# Design review: a nanobody against (+)-neomenthol dehydrogenase

The target is (+)-neomenthol dehydrogenase from fabids.

Target sequence: MHRWGSKETVVVVTGGNRGIGFEICRQLAGHGVTVVLTSRDESVGVESAKVLQEGGLMEVACHQLDILDPSSINQFADWLKENYGGLDILVSF

Starting nanobody, numbered sequentially along the chain: DVQLVESGGGLVQPGGSLRLSCAASESISSFARMAWYRQGPGEQRELVAVIQDNGYTNYADSVKGRFTISRDNAKNMVYLLMSNLRPEDTAVYYCNRRRGGPWGQGTQVTVSS

Backbone model:
């Protein structure tokens, strides 16, 4: 019996659409952690998350996030609270 | 908060089918995902199936090919169609929008000859 996520863990990854951020998303989700993949460009994030979801990773979501845009941050925080109750870990690059 | 009520469980023979329903007290169209969990006797609650708002579905390996999750936003319903049921599928089944709850009463599925 695998016990990853015995406390349901939500990790938010900034810049998760490419490079190190994307690989972190893949590895965390592969261990049963819920991953919210974020990117400044929504369409790029959706496509990146789709790759992981099609790879069979159960709990990968995506959302637009620009850490330099207060409106983007507020919208993301509201969405995160509504759908996940917040986050446990933030991975920022 | 959203109330979620599970139904459709019952006693079924191995190889049988059941459709579980999850009724929501408010619109589910804005929910990022909906999921089914199950908890067998003496076991931890485990994630069984997920449907995301973009329509992607994923399943635990133990149920792949046998279970299908779906959602009907117009009726505020989420379903779990279970086929080719096995004794190890015996559990209380719960639907959930957030990973940490709140949890409903669940619906009991018992697979027994």
């Amino acid at each position: 019996m695998h016990r990853w996520g015995s406390k349901e863990t939500v990790v938010v990854v900034t810049g998760g659409n490419r490079g190190i951020g994307f690989e972190i998303c893949r590895q965390l989700a592969g261990h049963g952690v819920t991953v919210v993949l974020t990117s400044r460009d929504e369409s790029v994030g959706v496509e990146s998350a789709k790759v992981l979801q099609e790879g069979g990773l159960m709990e990968v979501a995506c959302h637009q996030l620009d850490i330099l845009d207060p409106s983007s941050i507020n919208q993301f925080a509201d969405w995160l609270k509504e759908n996940y109750g917040g986050l446990d870990i933030l991975v920022s690059f | 908060d959203v109330q979620l009520v599970e139904s459709g469980g019952g006693l079924v023979q191995p190889g049988g089918s059941l459709r579980l329903s999850c009724a929501a007290s408010e619109s589910i169209s804005s929910f990022a995902r909906m999921a089914w969990y199950r908890q067998g006797p003496g076991e931890q609650r485990e994630l069984v199936a997920v449907i995301q708002d973009n329509g992607y579905t994923n399943y635990a390996d133990s149920v792949k090919g046998r279970f299908t999750i779906s959602r009907d936003n117009a009726k505020n319903m989420v379903y779990l169609l279970m086929s080719n049921l096995r004794p190890e599928d015996t559990a209380v089944y719960y639907c959930n929008r957030r990973r940490g709850g709140p949890w409903g009463q669940g619906t009991q599925v018992t697979v027994s000859s």

All structures here are computed rather than measured, so every effect on binding is a prediction.

## Trial 1: Q52→F

Q52→F in CDR2 — predicted call: no real difference. The binder's Q52 hydrogen-bonds to the backbone of target V60, whereas phenylalanine rests against target Q53, E59 and A61. Contacts elsewhere shift in both directions, and the new packing may simply offset the lost bond. The starting design remains the current lead.

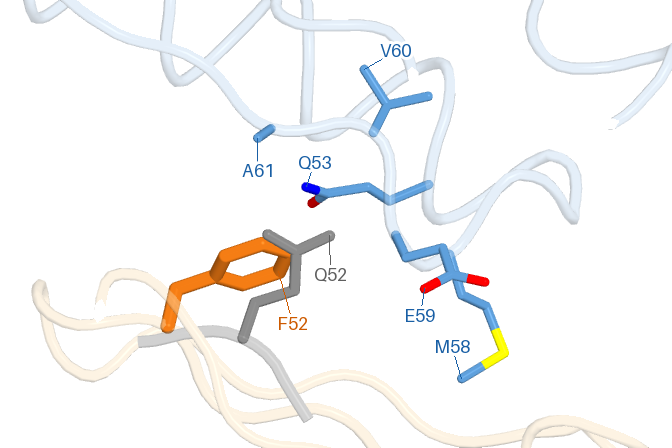
Q52→F, with the old side chain in gray, the new one in orange, and target Q53, M58, E59, V60 and A61 in blue. Only one of the repeated predictions is pictured each time, with dashes for its possible hydrogen bonds; the text follows the consensus of the predictions, so the two can differ.

## Trial 2: V50→W

In terms of binding the target, V50→W is predicted to make the binder inferior to the current lead. This CDR2 valine only grazes target M58 and E59, and the tryptophan variant cannot be placed reliably. The indole may be too bulky for the space, and V50 stays.

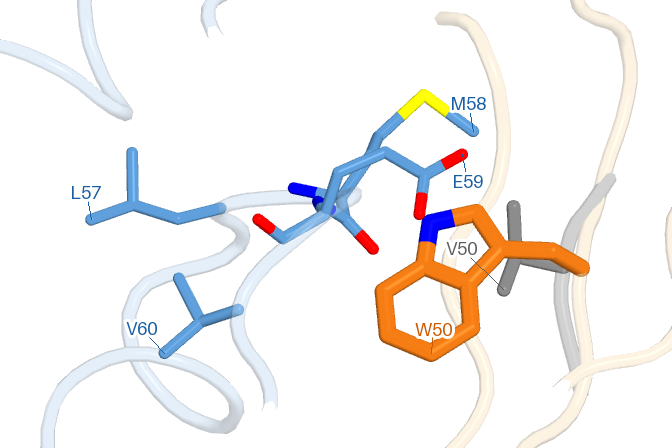
V50→W laid onto the earlier pose, beside target L57, M58, E59 and V60.

## Trial 3: R33→A

Here's my read on R33→A: probably a large loss in predicted affinity. R33, in CDR1, forms a salt bridge with target E59. Alanine has neither the charge nor the reach to replace it, and no dependable binding pose emerges. The bridge appears to anchor the interface, so R33 stays.

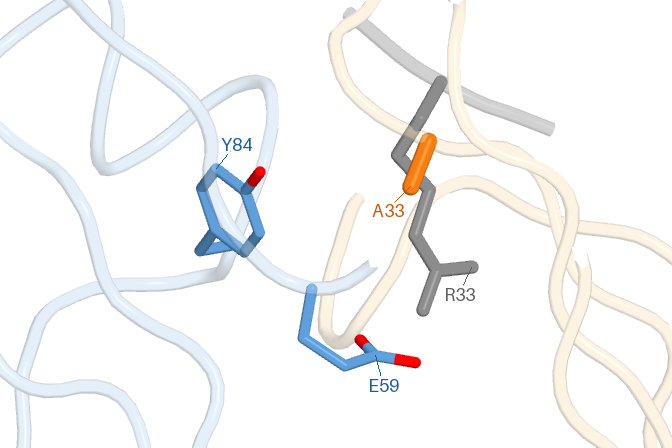
R33→A with target E59 and Y84.

## Trial 4: Y56→R

The computed outcome of Y56→R is a gain in binding to the target. The CDR2 tyrosine lies along K50, Q53 and E54 of a target helix and hydrogen-bonds to E54. Arginine keeps only the packing against K50, so the local contacts do not explain the gain.

Changes elsewhere may contribute: binder Y37 gains a hydrogen bond to target E59, binder R98 meets target Y84, and binder R99 moves its hydrogen bond from the backbone of target E8 to that of G32. Binder Q52 and N58, however, lose their respective holds on target V60 and G56. This variant becomes the current lead.

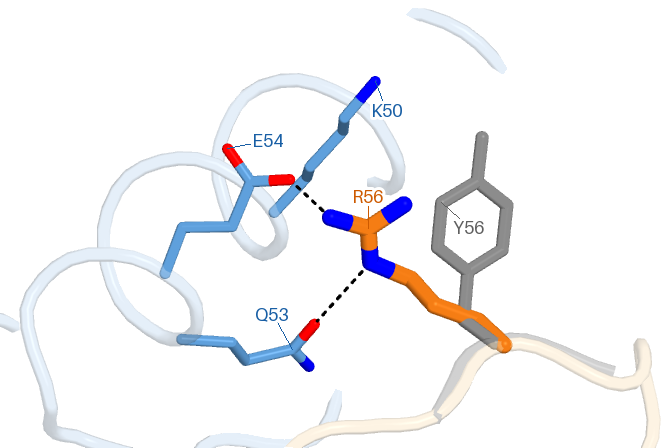
Y56→R with target K50, Q53 and E54, the old binder laid onto the new pose.

## Trial 5: Q52→F

As a variant of the current lead, Q52→F is predicted to be about as effective a binder. Here the glutamine only brushes target Q53, M58 and V60, while the ring sits against target E59, V60 and A61. Binder V50 and N58 gain contacts with target M58, and binder R99 loses its packing against target E59. The rearrangement brings no clear benefit, so Q52 stays.

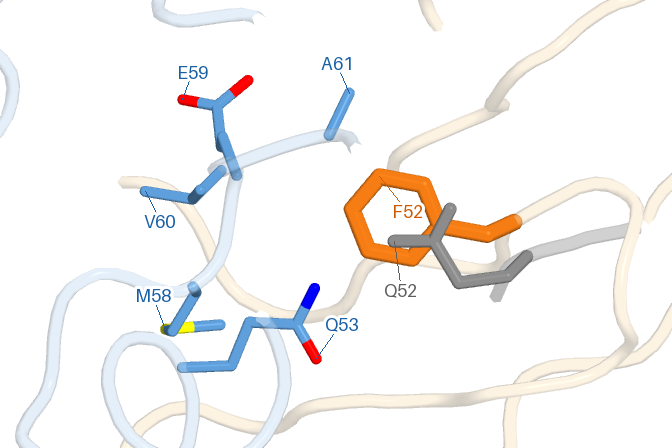
Q52→F with target Q53, M58, E59, V60 and A61.

## Trial 6: R56→S/N58→D

R56→S/N58→D — predicted call: far worse. In the current lead, R56 leans on target K50, and N58 on target Q53 and M58. The variant has no trustworthy pose. Serine may offer too little packing surface, and aspartate may be repelled by target E54 and E59, but the effects cannot be separated. Neither substitution is kept.

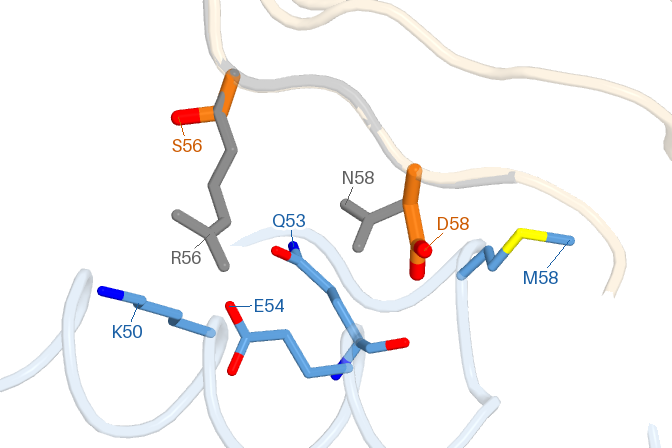
R56→S/N58→D laid onto the earlier pose, with target K50, Q53, E54 and M58.

## Trial 7: A32→P/R56→V

In terms of binding the target, A32→P/R56→V is expected to make the binder superior to the current lead. In CDR1, proline gives up alanine's backbone hydrogen bond to target N83 but extends the packing from target W79 and N83 to Y84. In CDR2, valine covers target K50, Q53 and E54, where arginine meets only K50.

Binder Q52, N54 and N58 also gain contacts with target Q53, while binder Y37 loses its bond to target E59. Compact nonpolar side chains plausibly suit both helical surfaces, though neither substitution can be credited alone. Both are carried forward.

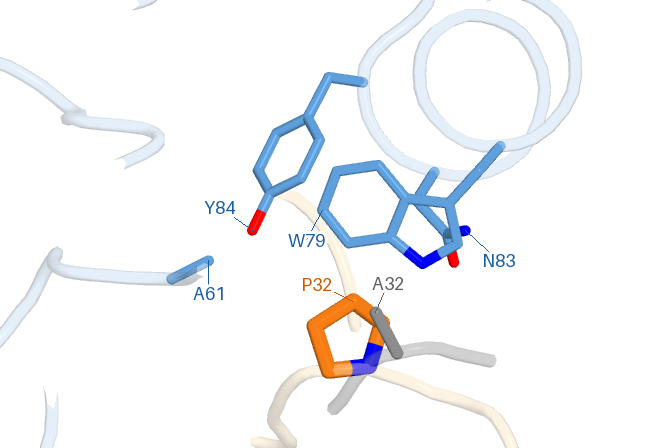
A32→P with target A61, W79, N83 and Y84.

## Trial 8: F31→Y/R33→F

My read on F31→Y/R33→F is a large loss in modeled affinity. Binder F31 scarcely reaches target N83, whereas R33 holds the salt bridge to target E59. The variant finds no convincing position on the target. Given trial 3, the missing arginine is the likelier cause, although the tyrosine is not tested alone. Both substitutions are dropped.

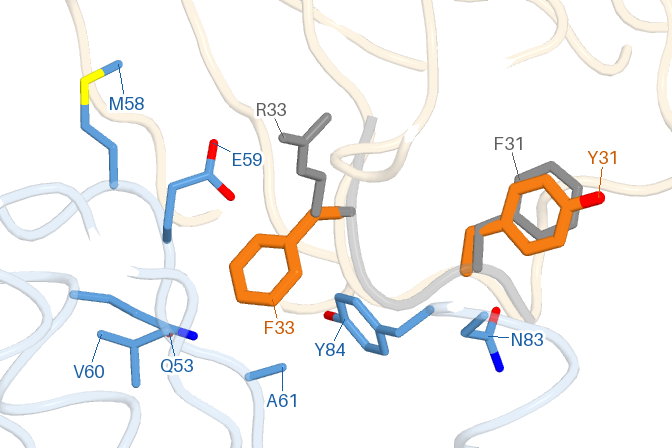
F31→Y/R33→F laid onto the earlier pose, with target residues including E59, N83 and Y84.

## Trial 9: Q52→A/V56→S

The predicted outcome of Q52→A/V56→S is a large loss of binding. Binder Q52 contacts target Q53 and hydrogen-bonds to the backbone of target M58, while binder V56 covers target K50, Q53 and E54. With both side chains trimmed, the pose becomes uncertain, perhaps because CDR2 loses too much contact surface at once. The current lead stands.

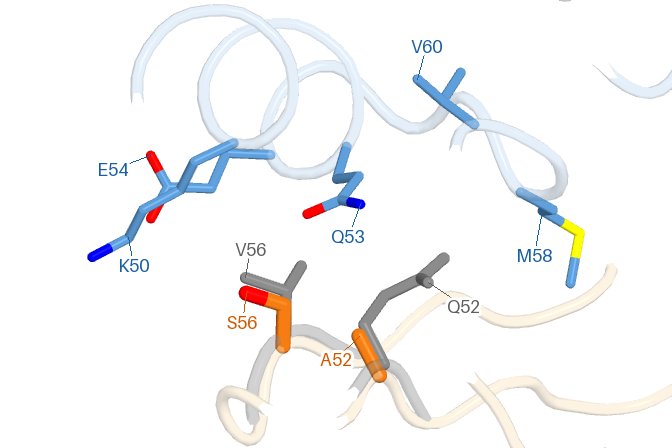
Q52→A/V56→S laid onto the earlier pose, with target K50, Q53, E54, M58 and V60.

## Trial 10: V56→N

As a variant of the current lead, V56→N is modeled as a weaker binder. Asparagine touches target Q53 and adds a hydrogen bond to it, but loses valine's packing against target K50 and E54. Nonpolar contact with the carbon stems of those side chains seems worth more than an extra polar bond. V56 stays.

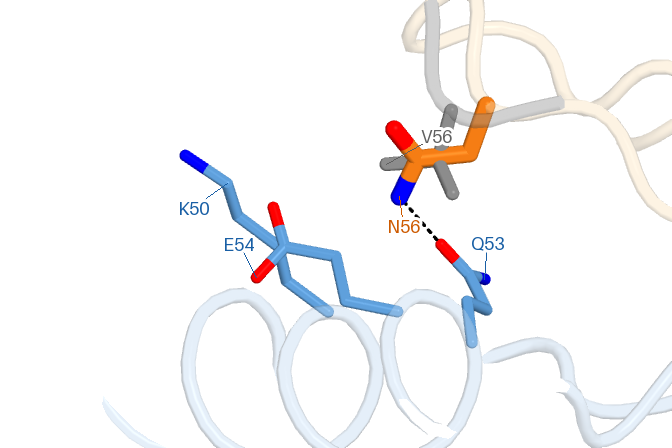
V56→N with target K50, Q53 and E54.

## Trial 11: R97→K

R97→K in CDR3 — predicted call: worse. Arginine forms a salt bridge with target E82 and hydrogen-bonds to that residue's backbone and to target N83. Lysine retains only the salt bridge. In this setting, the branched guanidinium group apparently offers something beyond its charge, and R97 stays.

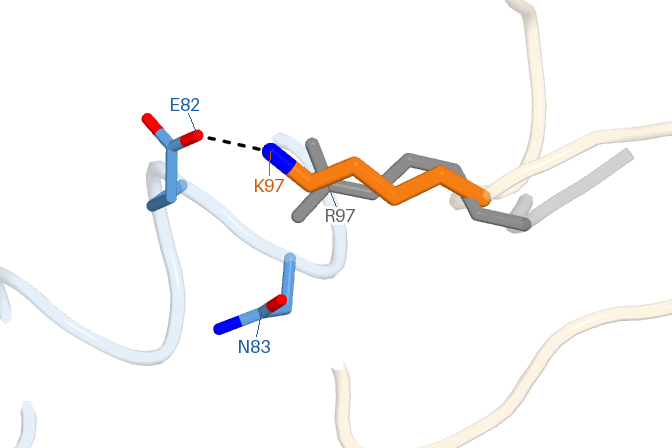
R97→K with target E82 and N83.

## Trial 12: Q52→F

In terms of predicted binding, Q52→F makes the binder superior to the current lead. Phenylalanine keeps the contact with target Q53 and replaces glutamine's hydrogen bond to the target M58 backbone with packing against that residue. Binder R33 now bonds to that backbone, and binder N58 to the backbone of target L57. Binder R98 trades its bond to the target E82 backbone for a salt bridge with target E8.

The same substitution is neutral in trials 1 and 5, where the ring lies toward target E59 and A61. With P32 and V56 in the binder, it may be better placed to meet the hydrophobic methionine. F52 joins the current lead.

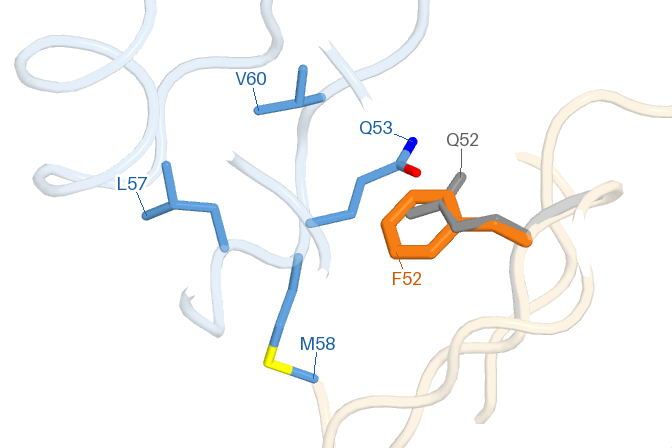
Q52→F with target Q53, L57, M58 and V60.

## Trial 13: F31→M

Here's my read on F31→M: probably no real difference in computed affinity. Both side chains make only glancing contact with target N83, which suggests that this CDR1 position contributes little directly. F31 stays.

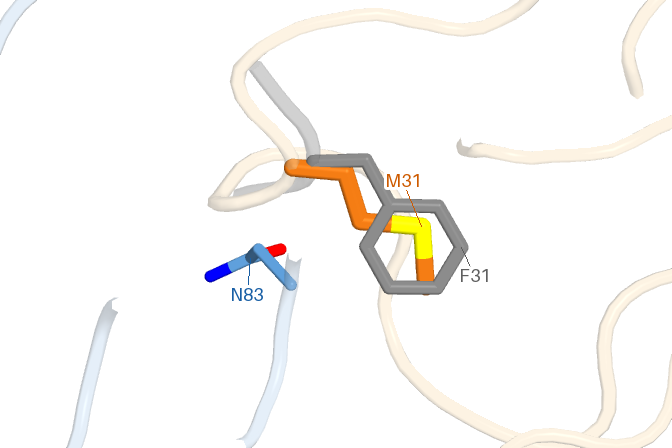
F31→M with target N83.

## Trial 14: R97→K

The modeled outcome of R97→K is no real change in binding. Lysine keeps arginine's hydrogen bond to the target E82 backbone but loses the salt bridge to E82 and the bond to target N83. The contacts do not explain why this is tolerated here and costly in trial 11. The current lead keeps R97.

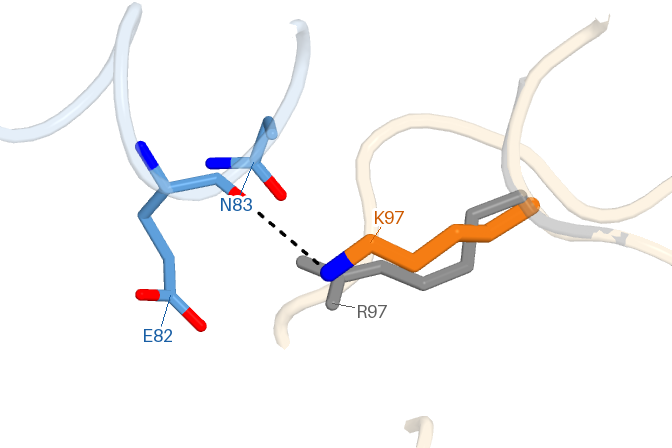
R97→K beside target E82 and N83.

## Trial 15: R99→K

As a variant of the current lead, R99→K is expected to bind about equally well. Either CDR3 side chain rests against target E8. Lysine adds a hydrogen bond to the backbone of target G32, while binder R98 loses its salt bridge to target E8. The changes may cancel, and R99 stays.

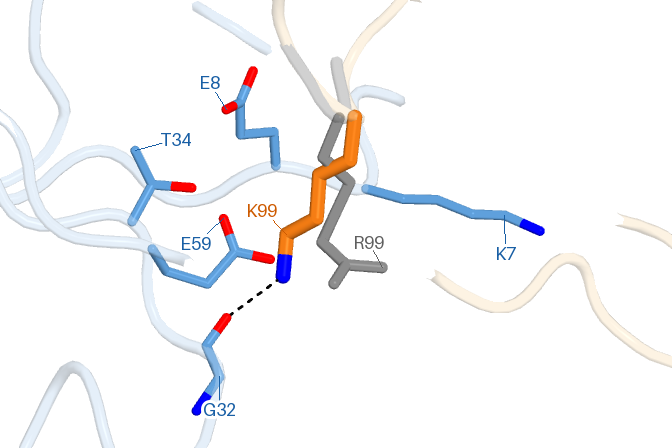
R99→K with target K7, E8, G32, T34 and E59.

## Trial 16: R97→D/G100→S

R97→D/G100→S — predicted call: worse. Aspartate loses arginine's bonds to target E82 and N83, and merely skims N83. The backbone hydrogen bond from binder G100 to target E8 disappears with serine, as does binder R99's packing there. Repulsion from target E82 and a less flexible CDR3 are both plausible causes. Neither substitution is kept.

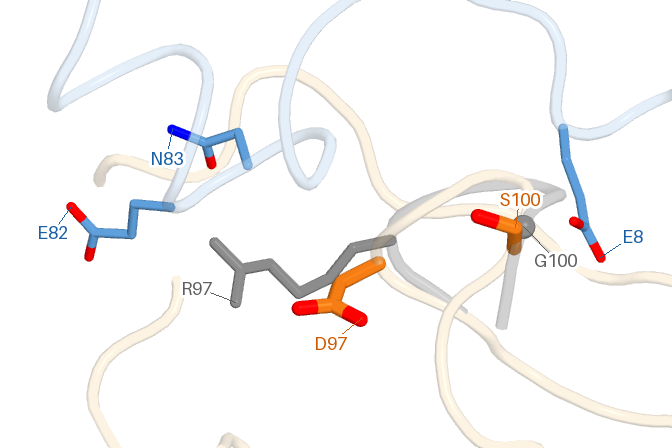
R97→D/G100→S with target E8, E82 and N83.

## Trial 17: N54→S/T57→A

In terms of binding the target, N54→S/T57→A is predicted to improve on the current lead. Serine preserves asparagine's hydrogen bond to target Q53 and adds packing against target K50. Binder position 57 has no consistent target contact before or after. The smaller serine may let CDR2 fit the helix more closely, but an indirect effect of alanine cannot be excluded. Both are carried forward.

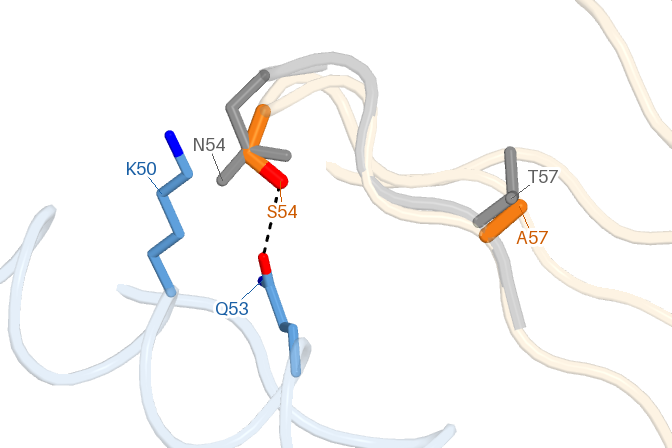
N54→S/T57→A with target K50 and Q53.

## The resulting design

The best design overall carries A32→P/Q52→F/N54→S/Y56→V/T57→A. It is predicted to bind far better than the starting nanobody, and its interface is modeled with confidence.

Final sequence: DVQLVESGGGLVQPGGSLRLSCAASESISSFPRMAWYRQGPGEQRELVAVIFDSGVANYADSVKGRFTISRDNAKNMVYLLMSNLRPEDTAVYYCNRRRGGPWGQGTQVTVSS

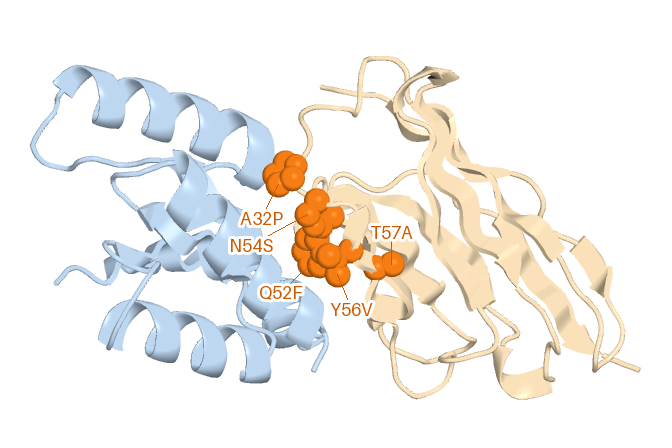
The whole final complex, with the target in pale blue, the binder in pale orange and the side chains that differ from the start as orange spheres.

## What this target wants from a binder

The predictions favor positive side chains facing the target's glutamates. The clearest case is binder R33 against target E59. In CDR3, arginine is the safer choice at 97, opposite target E82 and N83, since lysine matches it in only one of two backgrounds. Either serves at 99, beside target E8. In the final model, binder R98 also engages target Y84, and the backbone of binder G100 bonds to target E8.

Around these charges, the models favor well-fitted packing. The binder does best with proline at 32 against target W79, N83 and Y84, valine at 56 along target K50, Q53 and E54, and serine at 54 bonding to target Q53, though each arrives as part of a pair. Binder L47, V50 and F52 gather around target M58, while binder N58 bonds to the nearby target backbone. F52 helps only once P32 and V56 are present, so a neutral substitution can merit retesting after its neighbors change.

The predictions argue against removing the binder's R33, putting tryptophan at 50 or exchanging V56 for a small polar residue. On the less direct evidence of paired substitutions, they also disfavor aspartate at binder positions 58 and 97, close to an already acidic target surface.